# An antibody Fv against a nucleotidyl transferase domain

The surface covered by this antibody mixed nonpolar side chains with acidic ones. It included helices bearing leucine and tryptophan, a stretch of strand and adjoining loops. The target was a polymerase nucleotidyl transferase domain-containing protein from Hyphomicrobiales.

Target sequence: MRRLAEKQRAQVPVEIQPLIDAIKVRLNPESIWLFGSRARGDNRPDSDWDILVALPDDAKPELLDPLVAWTIKNEIGIPATILSTTSSDLAASWNSKNTIAYDVARGGRRLDV

Starting Fv: VH: QVQLQESGPGLVKPSETLSLTCTVSGFSLSDYNIHWVRQAPGKGLEWLGVITSEGNKPYNTPFTSRLTISVDTSKNQFSLKLSSVTAADTAVYYCARQNGLTIDHWGQGTLVTVSS VL: EIVLTQSPDFQSVTPKEKVTITCRASQSLLRYLHWYQQKPDQSPKLLIKHISTLHSGIPSRFSGSGSGTDFTLTINSLEAEDAATYYCQQNLIAPYTFGQGTKLEIK

Here is the predicted structure of the unmutated complex.
């Protein structure tokens, strides 16, 4: 069974560094993952950046609200879809086929934060 | 006791601006997000937007150019304005409180009809 | 945006029977799927949060289950007061979206 910690960390793409920095400050995540077409490398130039943010299990529940992440991306002005969850919820679905967590586990890139 | 109550004009002419208020009691305005949701007659629920406890105002994409949500803390009121209305904007409009990650209290709703 | 598709749109049901309503999402929701009940001429009411957690004051005959993209609301031993329209709702990704609703009528 593959664990979250077994994924190699990748450099943050320069285009989204300001967004990743804001996520780190505002959400204090345990991990940040790039997934979708940008992680696979089959994206169009105008594709959204698909980002999953895993928070500590004891994070305030309000920080998991997509409205928080949505506000951050709009303040920064980068076209992104940002999902928030806890590290344990991500791990619970890590090997469950047809879930976003499975896609992150298999094709996602853990960003160096 | 948590209460939310919508009020507004009932009838609005096409191309004009729909204006609603939501009067709240039983909780601190600064501690909760307040959502606006509408329901066309015989149809399902449509999320319009929210004003967060921190003052951010995310709007659903189709409404970004027409919708304004605001708060008047001195009156315990939230307001919604929707400009350039058409018959498609005829609906019951709800304000609703978010607690944690879910909406736990809804107002009774107010019907707005857009008609000439 | 995440589309939620409920089934059935309408169901006529008999008291005391078990009723199952489904909600299918266009993308995986993890745990961010909730259920609301709207009785005729009333506002929606929170029923179940995070797939399976009953909101305070909701009778135990209601239950929720599912994962990924497929979710179910179950009413065990239906009561006449359960005549309502039921909506699933997601908040994994903004904008918040609702299913189209499932209307239950009691015979």

All structures and binding outcomes described here were computed, and none was measured. Residues are numbered sequentially along each chain, not by an antibody convention. Each trial modified the current lead, meaning the best design up to that point, and was compared with it.

## Around target Asp65, Trp70 and Leu83

In trial 1, heavy-chain Gln98Glu/light-chain Arg31His was predicted to weaken binding. Gln98 had hydrogen-bonded to target Asp65, and Arg31 had formed a salt bridge with target Asp89. Placing an acid beside one aspartate while withdrawing positive charge from another could explain the loss, but the variant could not be placed reliably, and neither substitution was isolated.

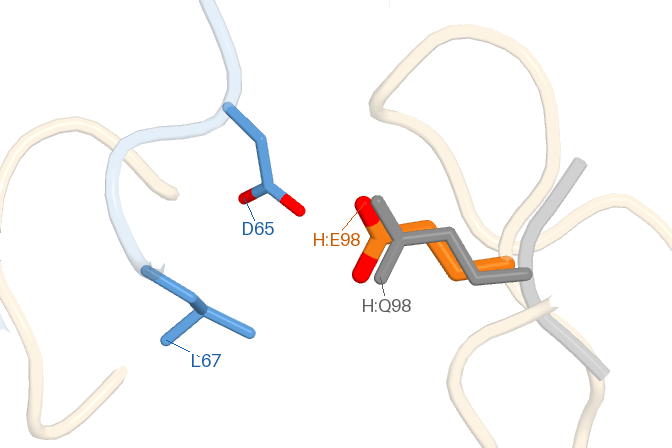
Heavy-chain Gln98Glu is shown with target Asp65 and Leu67, with the old side chain gray, the new one orange and target residues blue. These views use one predicted model apiece and draw its polar contacts as dashes; the text counts only contacts that most of the models share.

Trial 2, heavy-chain Pro58Val/light-chain Leu92Pro, was predicted to be harmful. Pro58 had rested against target Leu67 and Trp70, and Leu92 against target Leu83. Both nonpolar contacts may have suffered, although the new pose was too uncertain to tell.

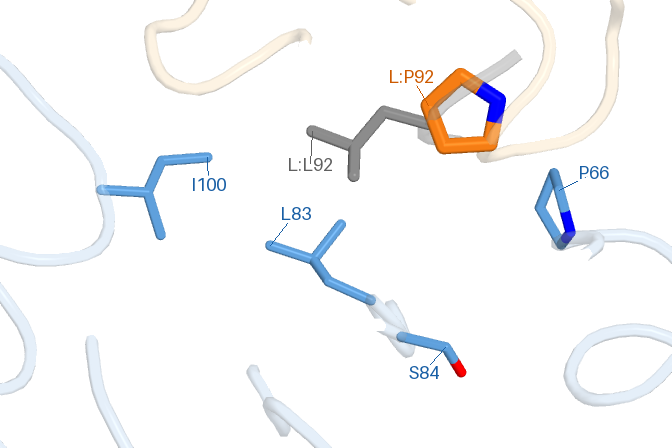
Light-chain Leu92Pro, overlaid on the earlier pose, appears with target Pro66, Leu83, Ser84 and Ile100.

Light-chain Leu92Tyr, in trial 3, was predicted to diminish binding. No dependable pose emerged, but an aromatic ring may have been too large for the space beside target Leu83.

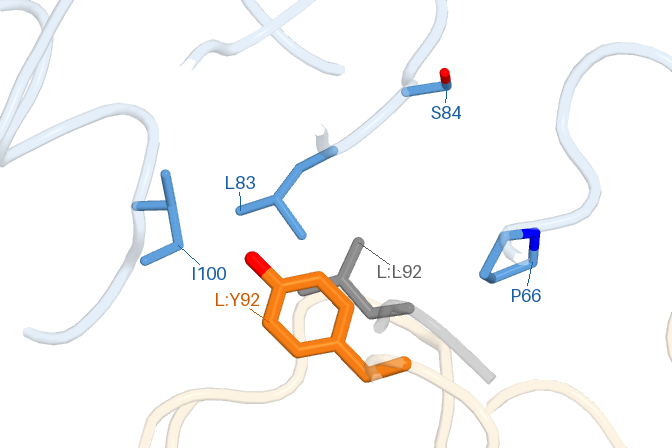
Light-chain Leu92Tyr is drawn with target Pro66, Leu83, Ser84 and Ile100.

Trial 4 introduced heavy-chain Pro58Gly, which was predicted to weaken binding. Glycine lacks the ring that had met target Leu67 and Trp70, and it loosens the backbone. Either effect could have mattered, though the variant's placement was unresolved. The starting design remained the current lead.

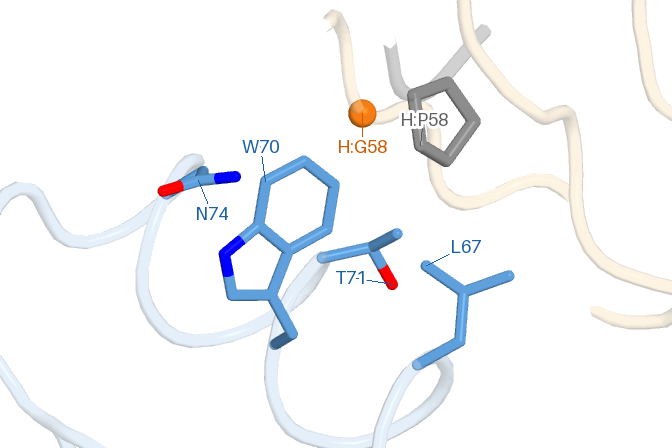
Heavy-chain Pro58Gly appears with target Leu67, Trp70 and Thr71.

## The light-chain loops and the target strand

In trial 5, light-chain Tyr32Asn was predicted to boost binding greatly, and it became the current lead. Tyr32 had hydrogen-bonded to the backbone of target Ser84 and lain against Thr85, whereas Asn32 only grazed target Pro66. The pose shifted, however. Heavy-chain Thr52 reached target Leu67, and heavy-chain Asn56 gained a hydrogen bond to target Thr71. Light-chain Arg31 lost its salt bridge, while heavy-chain Trp47 and light-chain Ala94 lost their packing. The bulky tyrosine, despite its own contacts, may have prevented a better overall fit.

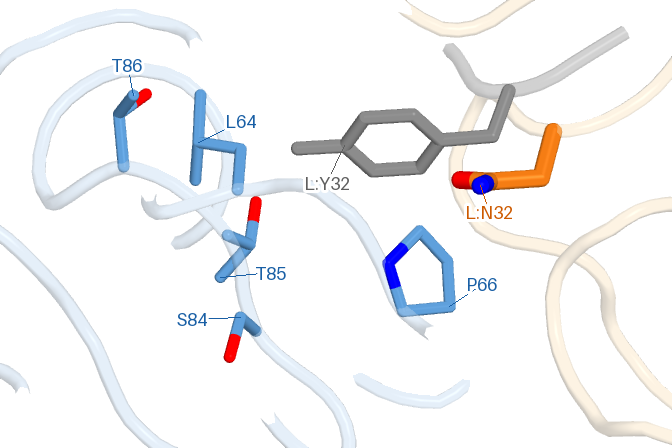
Light-chain Tyr32Asn is shown with target Pro66, Ser84 and Thr85.

Trial 6, light-chain Ser28Asn/Asn32Phe, was predicted to be very harmful. Ser28 had hydrogen-bonded to the target backbone at Asn98 and Ile100, but Asn28 kept only packing against target Thr99. Phe32 brushed target Leu64 and Ser84, and light-chain Leu92 came away from target Leu83. The lost bonds, the returning ring or both could have been responsible.

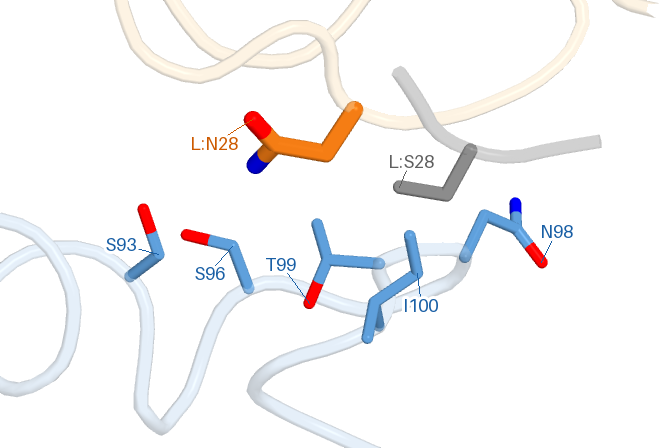
Light-chain Ser28Asn appears with target Asn98, Thr99 and Ile100.

Heavy-chain Leu101Ser/light-chain Leu92Val, in trial 7, was predicted to diminish binding sharply. Leu101 had packed against target Leu64 and Asp65, while the smaller, polar serine scarcely reached Asp65 and Pro66. Val92 still met target Leu83. This trial alone could not apportion the loss.

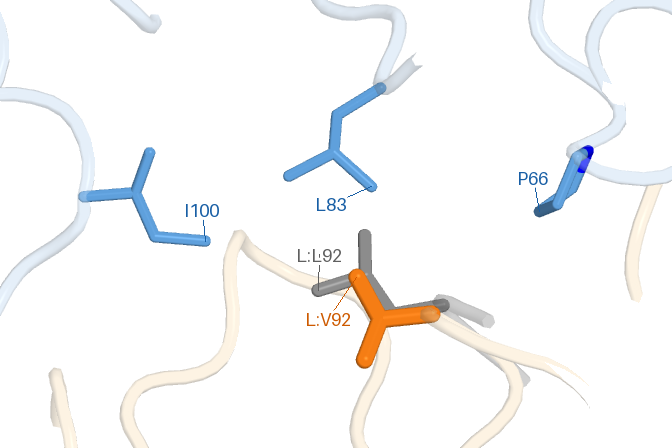
Light-chain Leu92Val is drawn with target Pro66, Leu83 and Ile100.

Trial 8 made light-chain Leu92Val alone, which was predicted to be harmless but no improvement, leaving the current lead unchanged. The shorter valine only skimmed target Pro66 and Leu83. This tolerance suggested that losing heavy-chain Leu101 had caused the preceding decline.

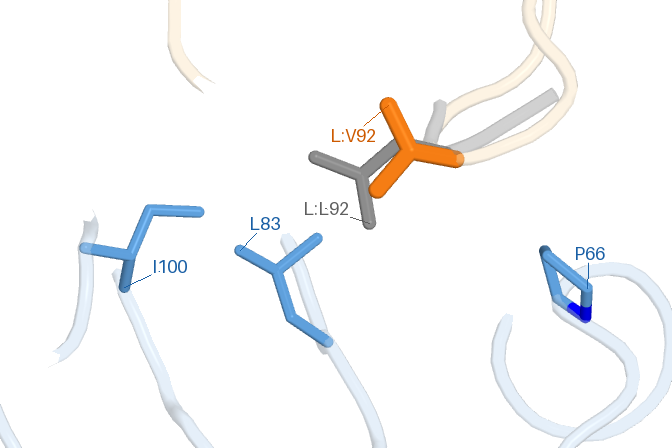
Light-chain Leu92Val appears with target Pro66, Leu83 and Ile100.

In trial 9, light-chain Arg31Lys/Leu92Val was predicted to strengthen binding, and both substitutions were carried forward. Arg31 had been making only marginal contact with target Asp89, whereas Lys31 formed a salt bridge with it. Since valine alone had been neutral, lysine probably supplied the gain, perhaps because its shorter side chain positioned the charge better.

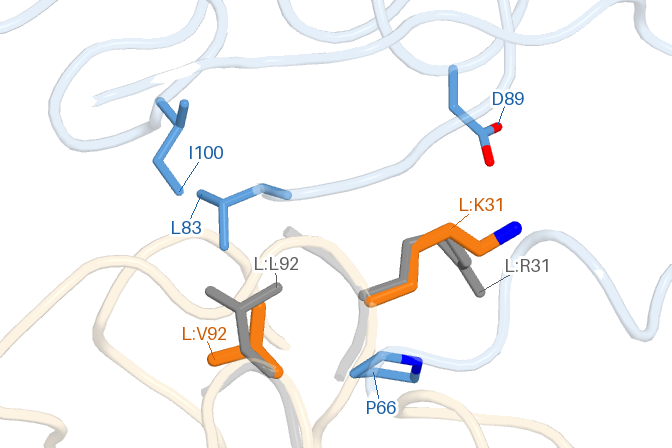
Light-chain Arg31Lys/Leu92Val is shown with target Pro66, Leu83, Asp89 and Ile100.

Trial 10, light-chain Asn32Tyr, was predicted to weaken binding greatly. Where asparagine had grazed target Pro66, tyrosine made only glancing contacts with Leu64, Ser84 and Thr85, and light-chain Leu30 lost its packing against target Ile100. This supported the inference that a large ring here disturbed the surrounding fit.

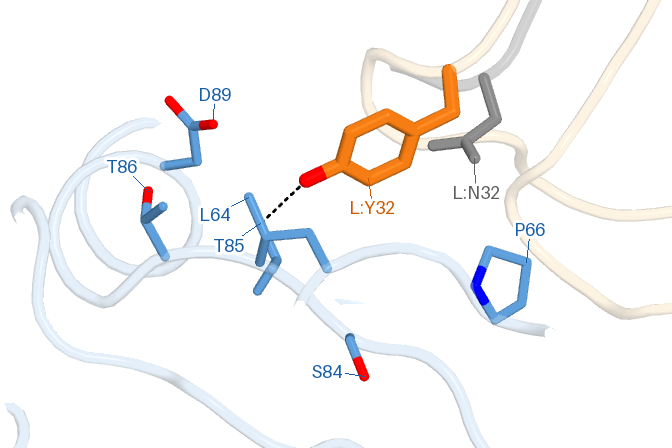
Light-chain Asn32Tyr appears with target Leu64, Pro66, Ser84 and Thr85.

## Around target Asp89 and the Asn98 loop

Light-chain Ser28Arg/Lys31Ser, in trial 11, was predicted to be strongly harmful. Arg28 lay along target Asn98, Thr99 and Ile100 and formed a salt bridge with Asp103, but lacked serine's hydrogen bond to the Ile100 backbone. Ser31 lost the bridge to target Asp89. A new charge pair thus did not offset the accompanying losses.

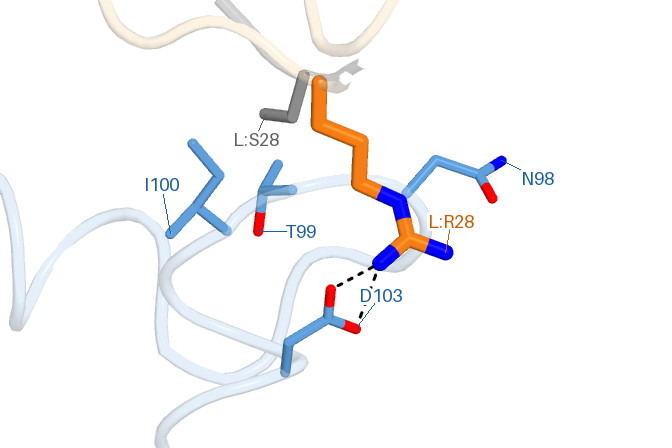
Light-chain Ser28Arg is drawn with target Asn98, Thr99, Ile100 and Asp103.

In trial 12, light-chain Ser28Asp/Tyr96Thr was predicted to leave binding about the same, and it was not kept. Asp28 preserved serine's packing and its hydrogen bond to the backbone of target Ile100. Thr96 no longer reached target Leu67, but new packing elsewhere, including light-chain Ala94 against target Trp70, may have compensated.

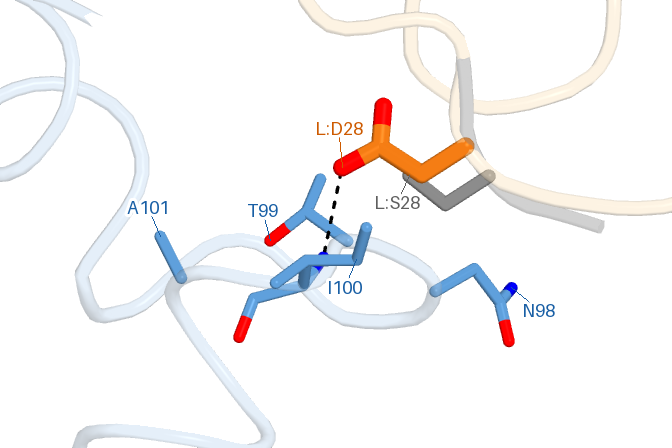
Light-chain Ser28Asp appears with target Asn98, Thr99 and Ile100.

Trial 13 made light-chain Lys31Ser alone, which was predicted to diminish binding severely. Short and uncharged, serine could not replace the salt bridge to target Asp89. Heavy-chain Thr52 and Asn56 also lost packing. This substitution could therefore have accounted for the decline in trial 11.

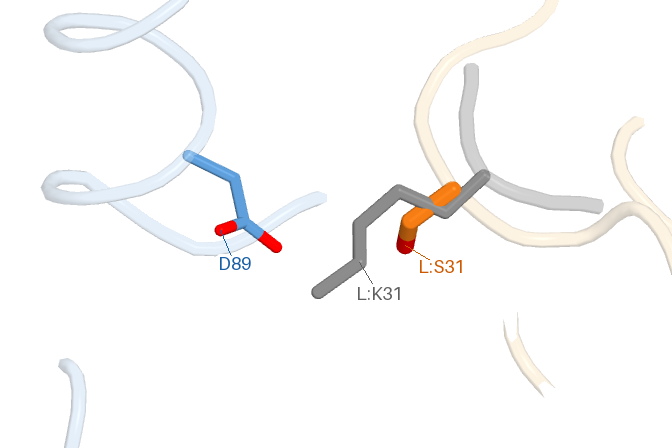
Light-chain Lys31Ser is shown with target Asp89.

Trial 14, light-chain Ser28Met/Ile93Val, was predicted to be helpful and became the current lead. Met28 gave up the backbone hydrogen bond but spread across target Asn98, Thr99 and Ile100. Ile93 had packed against target Thr81 and Leu83, while Val93 merely brushed Thr81, and light-chain Leu30 now met Leu83. Methionine's long, flexible side chain may have suited this surface, but neither substitution was tested alone.

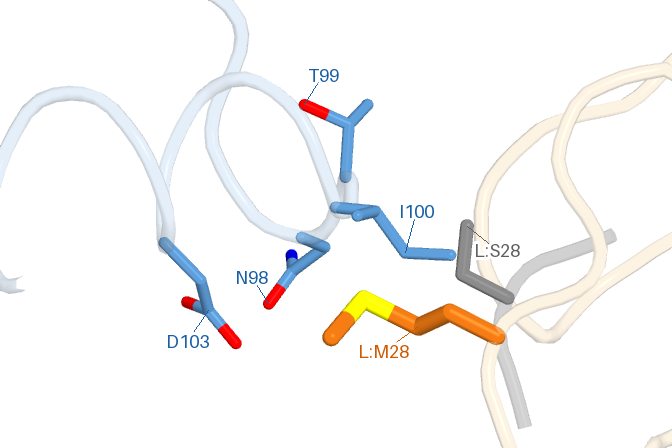
Light-chain Ser28Met is drawn with target Asn98, Thr99, Ile100 and Asp103.

## CDR-H2 and the Trp70 helix

In trial 15, heavy-chain Pro58Ala was predicted to weaken binding. Alanine still lay against target Trp70, and heavy-chain Asn33 gained a hydrogen bond to target Asp65, but heavy-chain Asn56 lost its bond to target Thr71. Together with the glycine result, this suggested that proline's rigidity helped shape the loop.

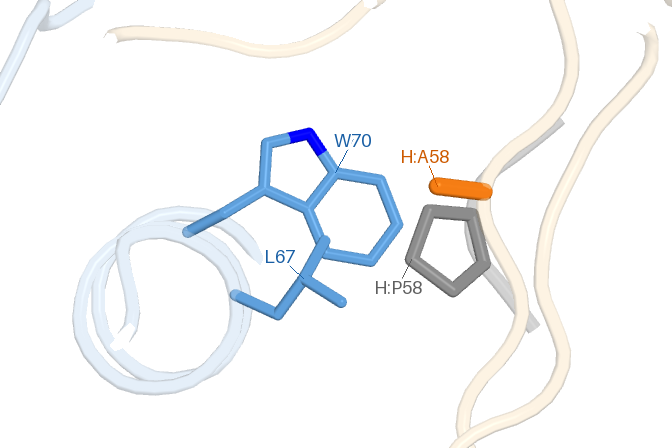
Heavy-chain Pro58Ala appears with target Leu67 and Trp70.

Heavy-chain Thr52Leu/Glu54Gln, in trial 16, was predicted to be harmful. Leu52 packed against target Leu67 as threonine had, while Gln54 lost glutamate's faint contact with target Arg26. The hydrogen bond from heavy-chain Asn56 to target Thr71 again disappeared, despite added packing elsewhere. Extra bulk or lost charge attraction might have contributed, but their effects were not separated.

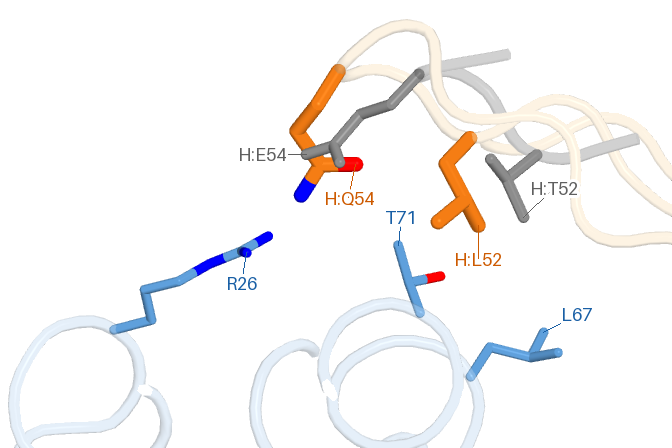
Heavy-chain Thr52Leu/Glu54Gln is shown with target Arg26, Leu67 and Thr71.

## The interface as a whole

The best design came from trial 14 and carried light-chain Ser28Met/Arg31Lys/Tyr32Asn/Leu92Val/Ile93Val with an unchanged heavy chain. It was predicted to bind far more strongly than the start, through a confidently modelled interface.

Final Fv: VH: QVQLQESGPGLVKPSETLSLTCTVSGFSLSDYNIHWVRQAPGKGLEWLGVITSEGNKPYNTPFTSRLTISVDTSKNQFSLKLSSVTAADTAVYYCARQNGLTIDHWGQGTLVTVSS VL: EIVLTQSPDFQSVTPKEKVTITCRASQMLLKNLHWYQQKPDQSPKLLIKHISTLHSGIPSRFSGSGSGTDFTLTINSLEAEDAATYYCQQNVVAPYTFGQGTKLEIK

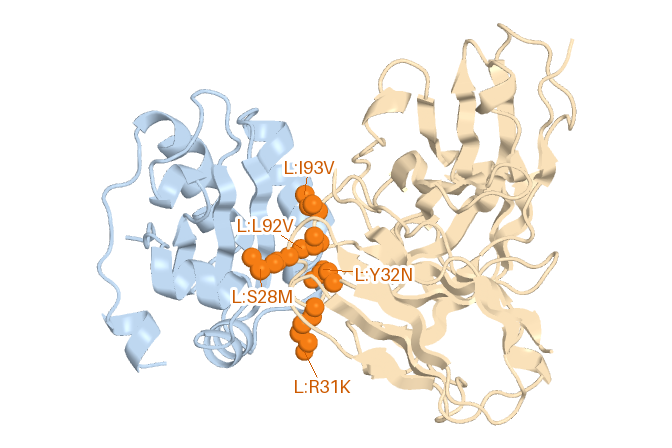
The final complex shows the target in pale blue and the binder in pale orange, with side chains that differ from the start as orange spheres.

In the heavy chain, the predictions favored Val50 and Thr52 against target Leu67, a rigid Pro58 against target Trp70, and a nonpolar Leu101 against target Leu64. The neutral amides Asn56 and Gln98 supplied hydrogen bonds to target Thr71 and Asp65, respectively.

In the light chain, they favored a compact asparagine at position 32 and lysine at 31, although lysine's salt bridge to target Asp89 was not among the final model's main contacts. Met28 covered target Asn98 through Ile100, and Leu30 met target Leu52, Leu83 and Ile100. Light-chain Tyr96 rested on target Leu67 but appeared replaceable, and position 92 accepted leucine or valine.

The predictions argued against aromatic rings at light-chain positions 32 and 92, losing the positive charge at light-chain 31, replacing heavy-chain Pro58 and, probably, putting a small polar residue at heavy-chain 101.